# Reading a minibinder's interface with antibiotic biosynthesis monooxygenase

The surface that this binder covers on antibiotic biosynthesis monooxygenase from Sphingomonadales spans a helical face, a loop and a neighbouring strand. It mixes nonpolar side chains with polar groups and exposed backbone. The 94-residue minibinder meets it with its first two helices.

Target sequence: MIIITGSASIAEESMAEALRIGCEHSARSRSEPGCISHNCYIDAEDRNVIRFYEQWQDMAAVQGHFAVPESQQFVGQINALADSPPKIELFRAEALDAPF

Starting binder sequence: NELTEKEKKDIKKLVRNLLVMIEKAKDSPDAFEALAYFIYYFLKPNKDKLEGFAVDEAMKLIEDFLDDMTDKNMKKAVDFLQKVFNEIIEEVDQ

Co-folded model of the target and the binder:
């Protein structure tokens, strides 16, 4: 499993547009092959930070996601709206059984 | 193709961020793999806007690394990407 986390600092006046773009991107991404989850959030302690949390089956699913033109447009749109360089991190992870 | 002033600013910001990410990942083929896919799919749709830079060679070196993930192939891709991205920043600034 691949986990992707993303974050960007967005000026207050741009935050509504960033959230609209982010939620649309998450919704479209959830229909892609190998997408386990994809969601868009506001940081509860910094309302100028938009966050993404994504789970993908494998690296092939991640490659497919990066190859989608709408995903490439999303990256450009968030980069344009961000007031500092956006962050992206990827992790190889194995889901563990939770007792609850 | 002529880049607008906004497009130049956005490309420069993104390429600077990619350089920072390369520097963090350049010592591990496993860390560089995901970044290599990201960079490949940044370069591919933007070839026309980046005419005059060695984008095709950069993409080829990324492909070579993804086909055989050795330290040697990573170093070739990293070194060439850093060169091309610095050239993009310098020319777009002018």
């Amino acid at each position: 499993m691949i986990i992707i986390t993303g974050s960007a600092s967005i000026a207050e006046e741009s935050m509504a547009e960033a959230l609209r773009i982010g939620c649309e991107h998450s919704a479209r991404s959830r229909s892609e092959p190998g997408c386990i989850s994809h969601n868009c959030y506001i940081d509860a302690e910094d309302r100028n930070v938009i966050r993404f949390y994504e789970q993908w089956q494998d690296m092939a699913a991640v490659q497919g996601h990066f190859a989608v033109p709408e995903s490439q447009q999303f990256v450009g749109q968030i980069n344009a709206l961000a007031d500092s360089p956006p962050k992206i991190e990827l992790f190889r992870a194995e889901a563990l059984d939770a007792p609850f | 193709n002529e880049l607008t002033e906004k497009e130049k600013k956005d490309i420069k910001k993104l390429v600077r961020n990619l350089l920072v990410m390369i520097e963090k990942a350049k010592d591990s083929p496993d860390a560089f793999e995901a970044l290599a896919y990201f960079i490949y799919y940044f370069l591919k749709p933007n070839k026309d806007k980046l005419e005059g830079f060695a984008v095709d060679e950069a993409m080829k070196l990324i492909e070579d690394f993804l086909d055989d993930m050795t330290d040697k192939n990573m170093k070739k891709a990293v070194d060439f990407l850093q060169k091309v991205f610095n050239e993009i920043i310098e020319e777009v600034d002018q």

All structures, and all verdicts on whether binding rises, falls or holds, are computed rather than measured. Each candidate is made from, and compared with, the incumbent, the best design so far. Substitutions always refer to the binder.

## E33R

Does E33R improve or worsen predicted binding to the target?

It worsens it greatly. In the binder's second helix, E33 rests against target M59 and forms a salt bridge with target R92. With arginine there, the binder cannot be placed reliably. A likely reason is that an attraction between opposite charges becomes a repulsion between positive ones.

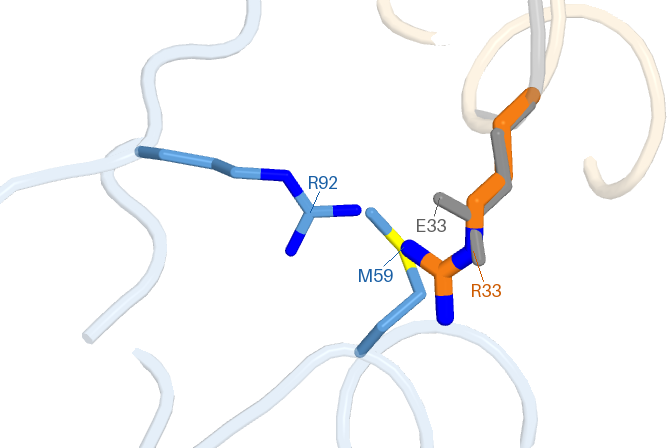
E33R beside target M59 and R92, with the variant laid onto the earlier pose (old side chain gray, new one orange, target residues blue). Dashes in these pictures mark polar contacts in a single prediction; some don't hold up in repeat predictions, and the text doesn't count them.

## N17H

Is it true that N17H would impair recognition of the target?

Yes, recognition is predicted to suffer. N17, in the binder's first helix, touches target P85 and hydrogen-bonds to the backbone of target P86. The histidine candidate has no dependable bound structure. Its ring may be too bulky for a position so close to the target's main chain.

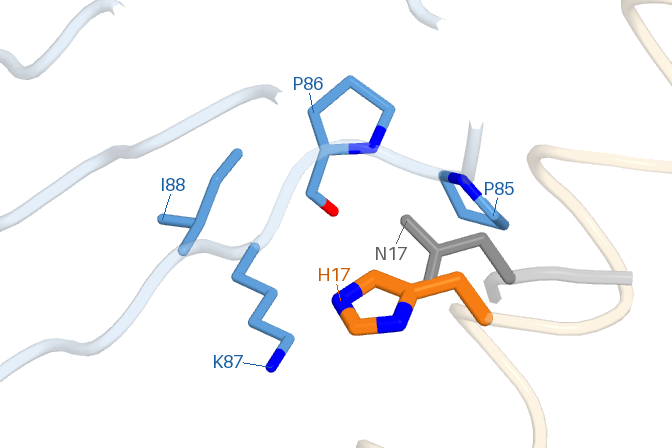
N17H with target P85, P86, K87 and I88.

## F38Y

How should F38Y rank against the incumbent in predicted binding?

Below it. F38, in the binder's second helix, nestles among target F66, V75 and I88. Tyrosine adds only a hydroxyl, yet the binder's placement becomes uncertain. Burying a polar group without a hydrogen-bond partner is costly, which may be the trouble in this nonpolar patch.

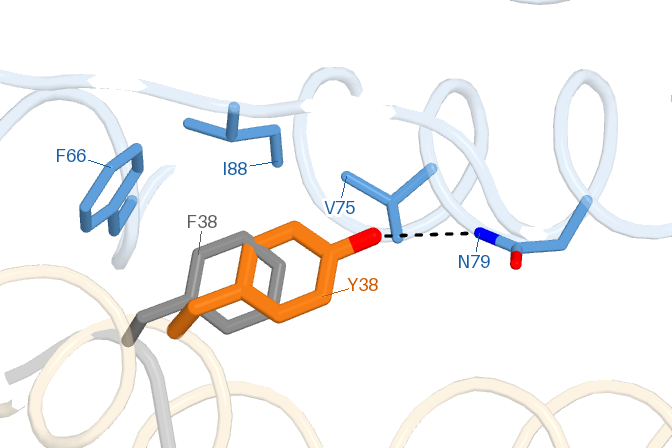
F38Y with target F66, V75, N79 and I88.

## A34I

Is A34I expected to strengthen or weaken binding?

It is expected to weaken it. The methyl group of binder A34, in the second helix, lies against target M59 and L90. No trustworthy complex emerges with isoleucine. Both residues are nonpolar, so the likelier problem is a lack of room for a larger, branched side chain.

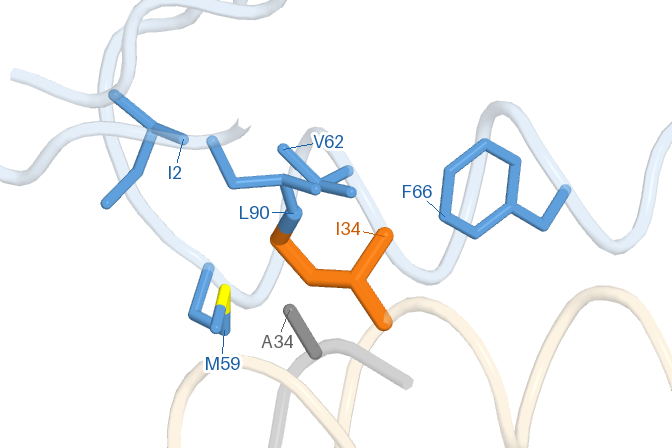
A34I with target I2, M59, V62, F66 and L90.

## N17D

N17D would impair recognition of the target: true or false?

True, and the predicted loss is large. Binder N17 contacts target P85 and the backbone of P86, whereas the aspartate candidate finds no clear placement. Proline's backbone can accept a hydrogen bond but cannot donate one. Aspartate, though similar to asparagine in size, lacks a donor and probably brings negative charge up to the carbonyl oxygen.

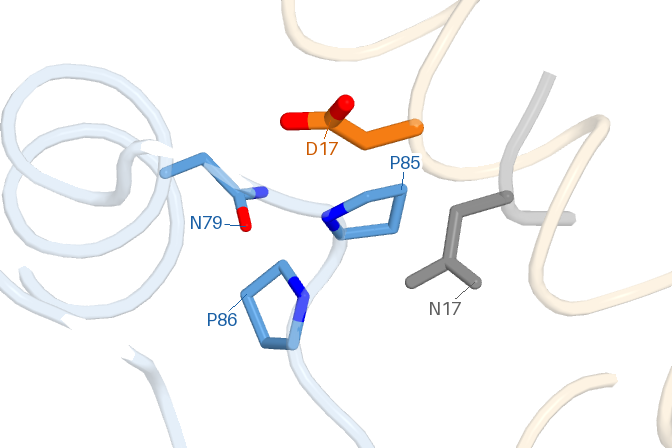
N17D with target N79, P85 and P86.

## M21I

Where does M21I stand relative to the incumbent in computed binding?

It stands lower. Binder M21, in the first helix, only grazes target I88, and the isoleucine candidate cannot be positioned with confidence. So light a contact explains little, although a flexible, unbranched chain may fit here more easily.

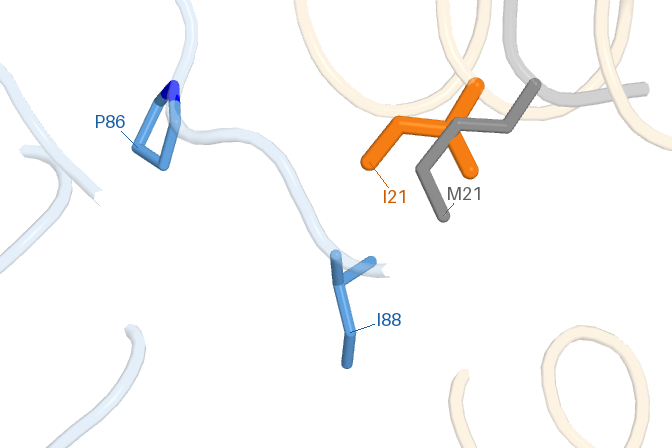
M21I with target P86 and I88.

## L14M

Does L14M help or hurt predicted binding?

It helps, and this candidate replaces the starting design as the incumbent. L14, in the binder's first helix, scarcely reaches target N79, while methionine settles against it. The longer, more flexible side chain plausibly closes a small gap while staying nonpolar.

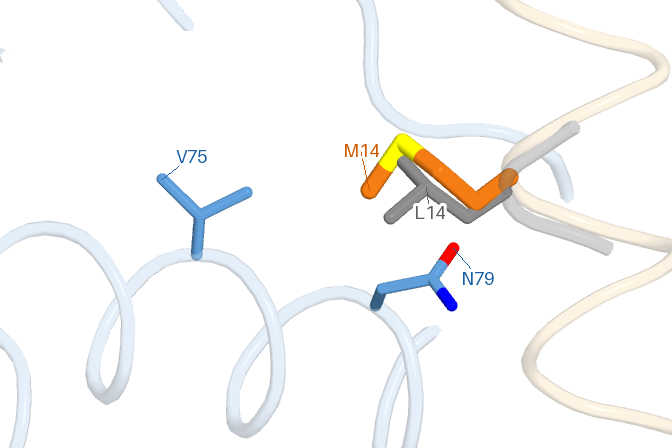
L14M with target V75 and N79.

## Y41V

Would Y41V impair recognition of the target?

Yes, severely, according to the prediction. Y41, in the binder's second helix, hydrogen-bonds to target Q63 and lies across target F66, A67 and Q72. Valine leaves the bound arrangement unresolved. It is probably too short to cover that stretch of helix, and its side chain cannot form hydrogen bonds.

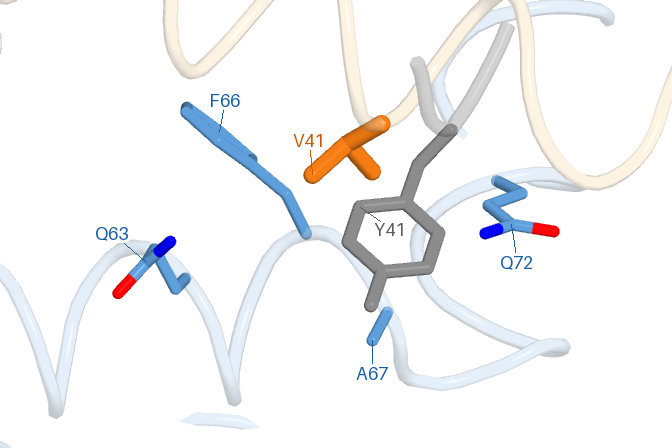
Y41V with target Q63, F66, A67 and Q72.

## E33V

How does E33V compare with the incumbent in modelled binding?

It falls far below. Binder E33 touches target M59 and pairs with target R92, but valine yields no convincing complex. Since a neutral residue also does badly, repulsion alone cannot explain this position. Both substitutions point to the value of the salt bridge itself.

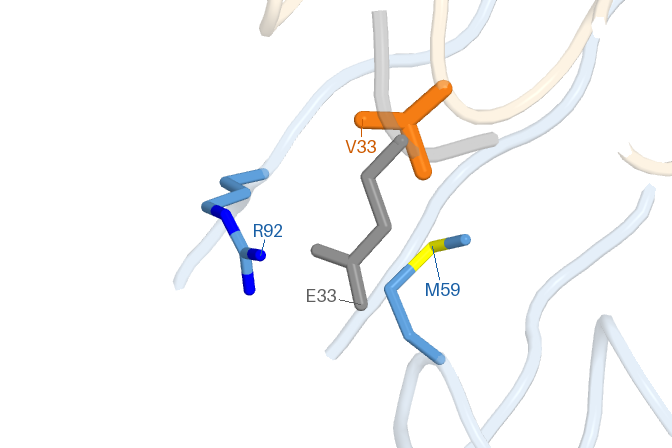
E33V with target M59 and R92.

## R16L

Does R16L raise or lower predicted affinity?

It raises it, and R16L joins L14M in the incumbent. Neither arginine nor leucine at this first-helix position keeps a consistent contact with the target, so the contacts do not explain the gain.

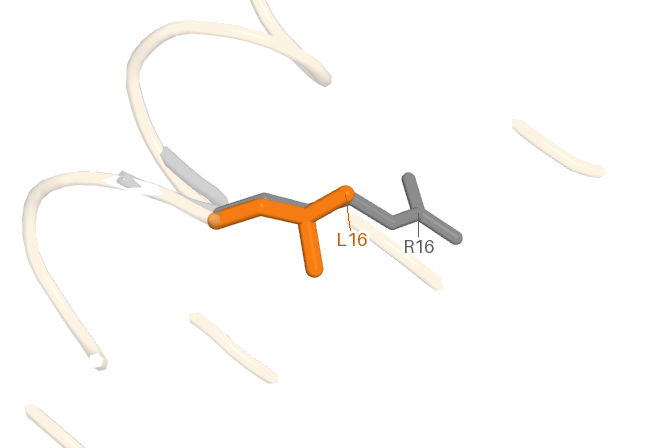
R16L, with no target residue close enough to be drawn.

## K13L

Is it fair to say that K13L would impair recognition?

Yes, the computed drop is steep. K13, in the binder's first helix, hydrogen-bonds to the backbone of target N79 and A82 and leans on target P85. With leucine, no reliable placement is found. Lysine's long chain carries a charged hydrogen-bond donor to the carbonyls where a target helix gives way to a loop, a role that leucine presumably cannot fill.

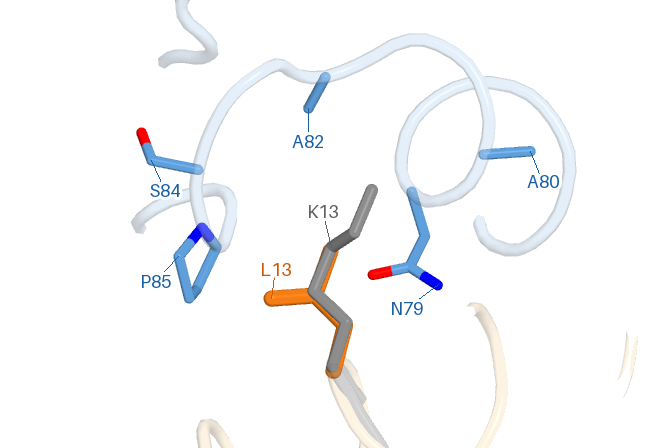
K13L with target N79, A80, A82, S84 and P85, the variant laid onto the earlier pose.

## N17T

How should N17T rank against the incumbent in predicted binding?

Above it, so N17T is carried forward. Like asparagine, binder T17 hydrogen-bonds to the backbone of target P86, but its packing moves from target P85 to P86 and I88. Elsewhere, binder L16 now meets target P85, and binder K24 forms a salt bridge with target E89 while also nearing the like charge of target K87.

Threonine may suit the site because it offers the donor that aspartate lacks, is more compact than histidine, and has a methyl group for nonpolar contact.

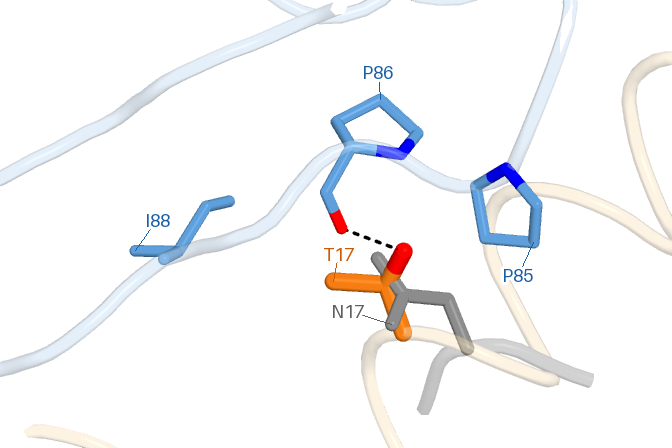
N17T with target P85, P86 and I88.

## K6L, Y37F and Y41Q

Do K6L, Y37F and Y41Q together improve or worsen predicted binding?

They worsen it sharply, and none is kept. In the binder's first helix, K6L gives up a faint contact with target A80. In the second, Y37F shifts from target M59 and Q63 to Q63, F66 and A67, while Y41Q retains target A67 and Q72 but loses F66.

Other contacts rearrange too. Binder D10 loses target N79 and A80, binder K13 leaves target S84 while gaining hydrogen bonds with N79 and A80, and binder M14 reaches target V75. Losing the ring at position 41 would fit the Y41V result, but no single substitution can be blamed.

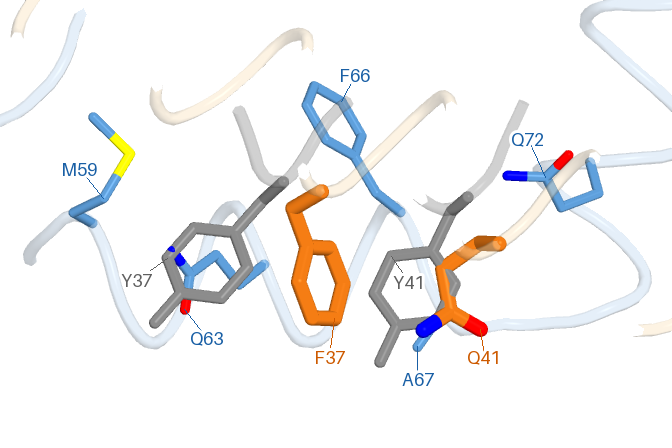
Y41Q and Y37F with target M59, Q63, F66, A67 and Q72.

## E2N

E2N would impair recognition of the target: true or false?

False; predicted recognition stays about the same, and the incumbent remains. Position 2 lies in a loop at the binder's amino terminus. Neither glutamate nor asparagine has a lasting contact with the target there, which probably explains why removing the charge matters little.

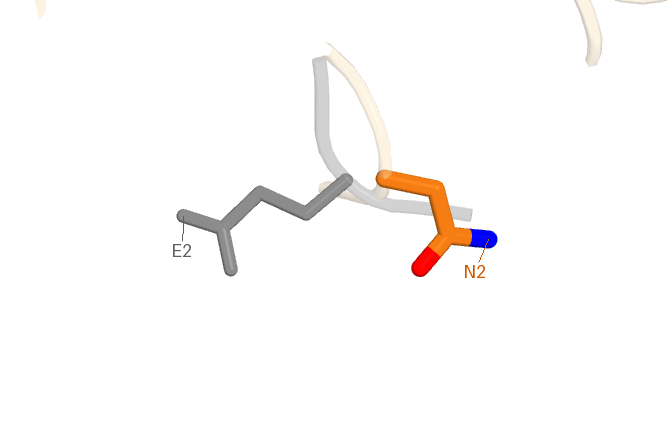
E2N, with no target residue near enough to appear.

## D10N

Where does D10N stand relative to the incumbent in computed binding?

Roughly level with it, so D10 stays. At this first-helix position, both residues rest on target A80 and hydrogen-bond to target N79 through the binder's backbone. That bond needs no side-chain charge, and asparagine's similar shape apparently preserves the fit.

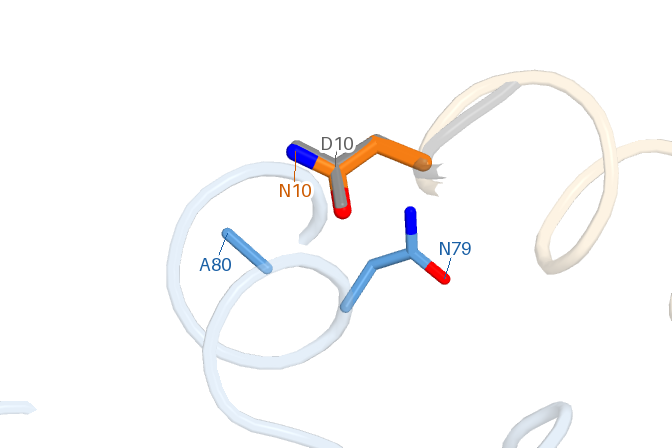
D10N with target N79 and A80.

## D10G, Y37H and P45S

Are D10G, Y37H and P45S together expected to strengthen or weaken binding?

They are expected to weaken it greatly. In the incumbent, binder D10 engages target N79 and A80. On the second helix, binder Y37 lies against target M59 and Q63, and binder P45 brushes target Q72. The candidate gives no credible bound structure. Glycine may loosen the first helix and histidine offers less surface than tyrosine, but the effects of the three substitutions cannot be separated.

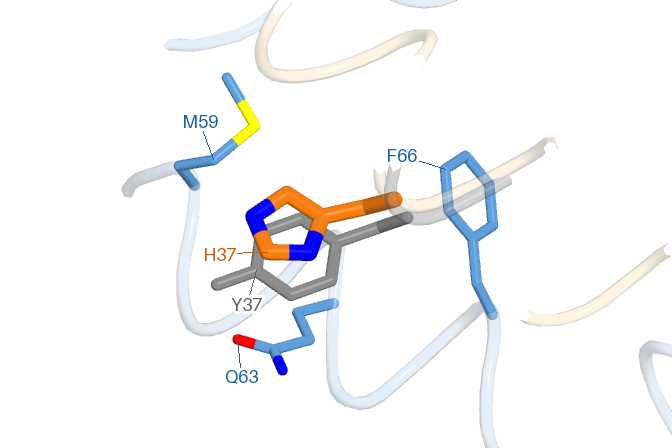
Y37H with target M59, Q63 and F66.

## D10E

Would D10E impair recognition of the target?

Yes, by a wide predicted margin. Glutamate loses the contacts that binder D10 makes with target N79 and A80. Binder K13 gains contacts with those same residues but leaves target S84 and P85, and binder L16 also parts from P85. Given that D10N is tolerated, length seems to matter more than charge here: an extra methylene may shift how the first helix sits.

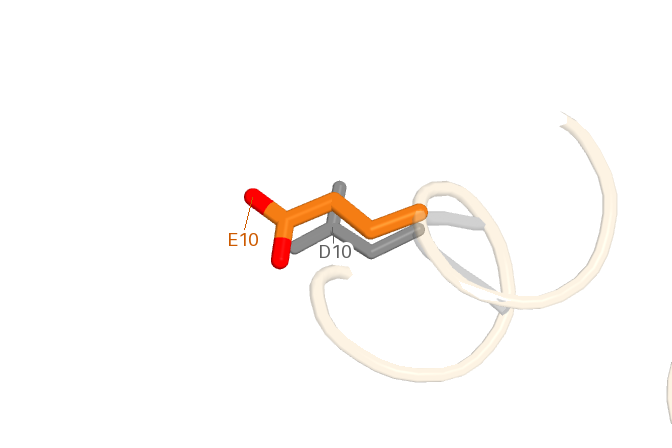
D10E, with the old binder laid onto the new pose and no target residue close enough to be drawn.

## E2N, L35S and F42W

How does the candidate with E2N, L35S and F42W compare with the incumbent in modelled binding?

It ranks higher, and all three substitutions are kept. In the binder's second helix, S35 lightly touches target L90, whereas L35 has no regular target contact. Position 42 in that helix and position 2 in the terminal loop lack persistent target contacts both before and after. Binder M21 gains packing against target L90, and binder Y41 loses target Q72.

A subtle reseating of the helices is possible, but the contacts give no clear explanation. E2N alone is about neutral, which suggests a role for the other two without isolating either.

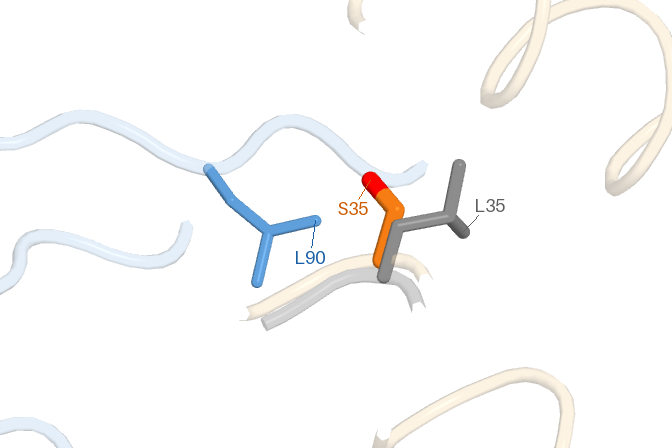
L35S with target L90.

## E5K

Does E5K help or hurt predicted binding?

Neither; it looks neutral and is not carried forward. Position 5, early in the binder's first helix, makes no sustained target contact with either residue. That probably explains why a charge reversal is tolerated here, unlike at binder E33.

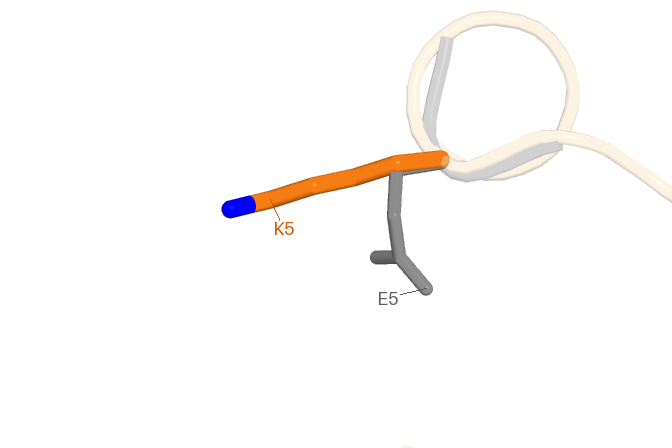
E5K, with no target residue within drawing range.

## The highest-ranked design

The best design in the series carries E2N, L14M, R16L, N17T, L35S and F42W. Its predicted binding is far better than the starting design's, and its interface is modelled with confidence.

Final binder sequence: NNLTEKEKKDIKKMVLTLLVMIEKAKDSPDAFEASAYFIYYWLKPNKDKLEGFAVDEAMKLIEDFLDDMTDKNMKKAVDFLQKVFNEIIEEVDQ

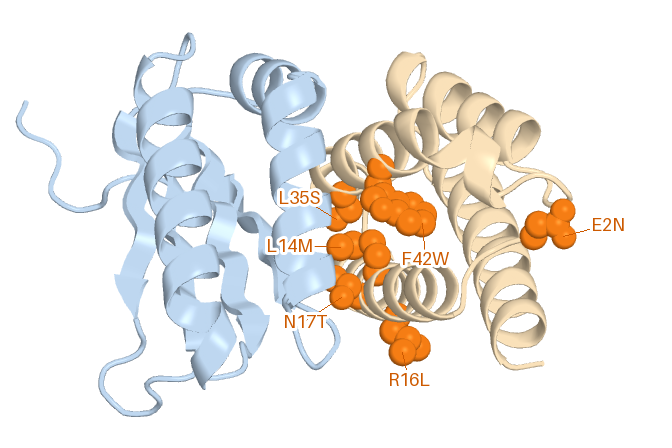
The whole final complex, with the target pale blue, the binder pale orange and the side chains that differ from the start as orange spheres.

## What this target wants from a binder

Along the binder's first helix, the predictions favor hydrogen bonds to the target's backbone from side chains of suitable size. Lysine at 13 reaches target N79 and A82, and compact threonine at 17 bonds to target P86 while touching I88. Position 10 accepts aspartate or asparagine. Methionine is preferred at 14, against target N79, and at 21, against target I88 and L90. Leucine is preferred at 16, where it ends up beside target P85.

Along the second helix, they favor glutamate at 33 opposite target R92, a small alanine at 34 against target M59 and L90, phenylalanine at 38 among target F66, V75 and I88, and tyrosine at 41 over target F66 and A67. Binder Y37 extends this aromatic surface, though it is never changed alone. The final model also links binder K6 to target A80, binder K24 to target E89 and the backbone of binder D30 to target R92, contacts whose individual worth is untested.

The predictions argue against removing the acid at binder position 33 or the donors at 13 and 17, adding bulk at 17 or 34, lengthening the side chain at 10, branching at 21, adding a hydroxyl at 38 and dropping the ring at 41. Overall, they favor nonpolar packing that fits closely, with each key polar group placed opposite a partner on the target.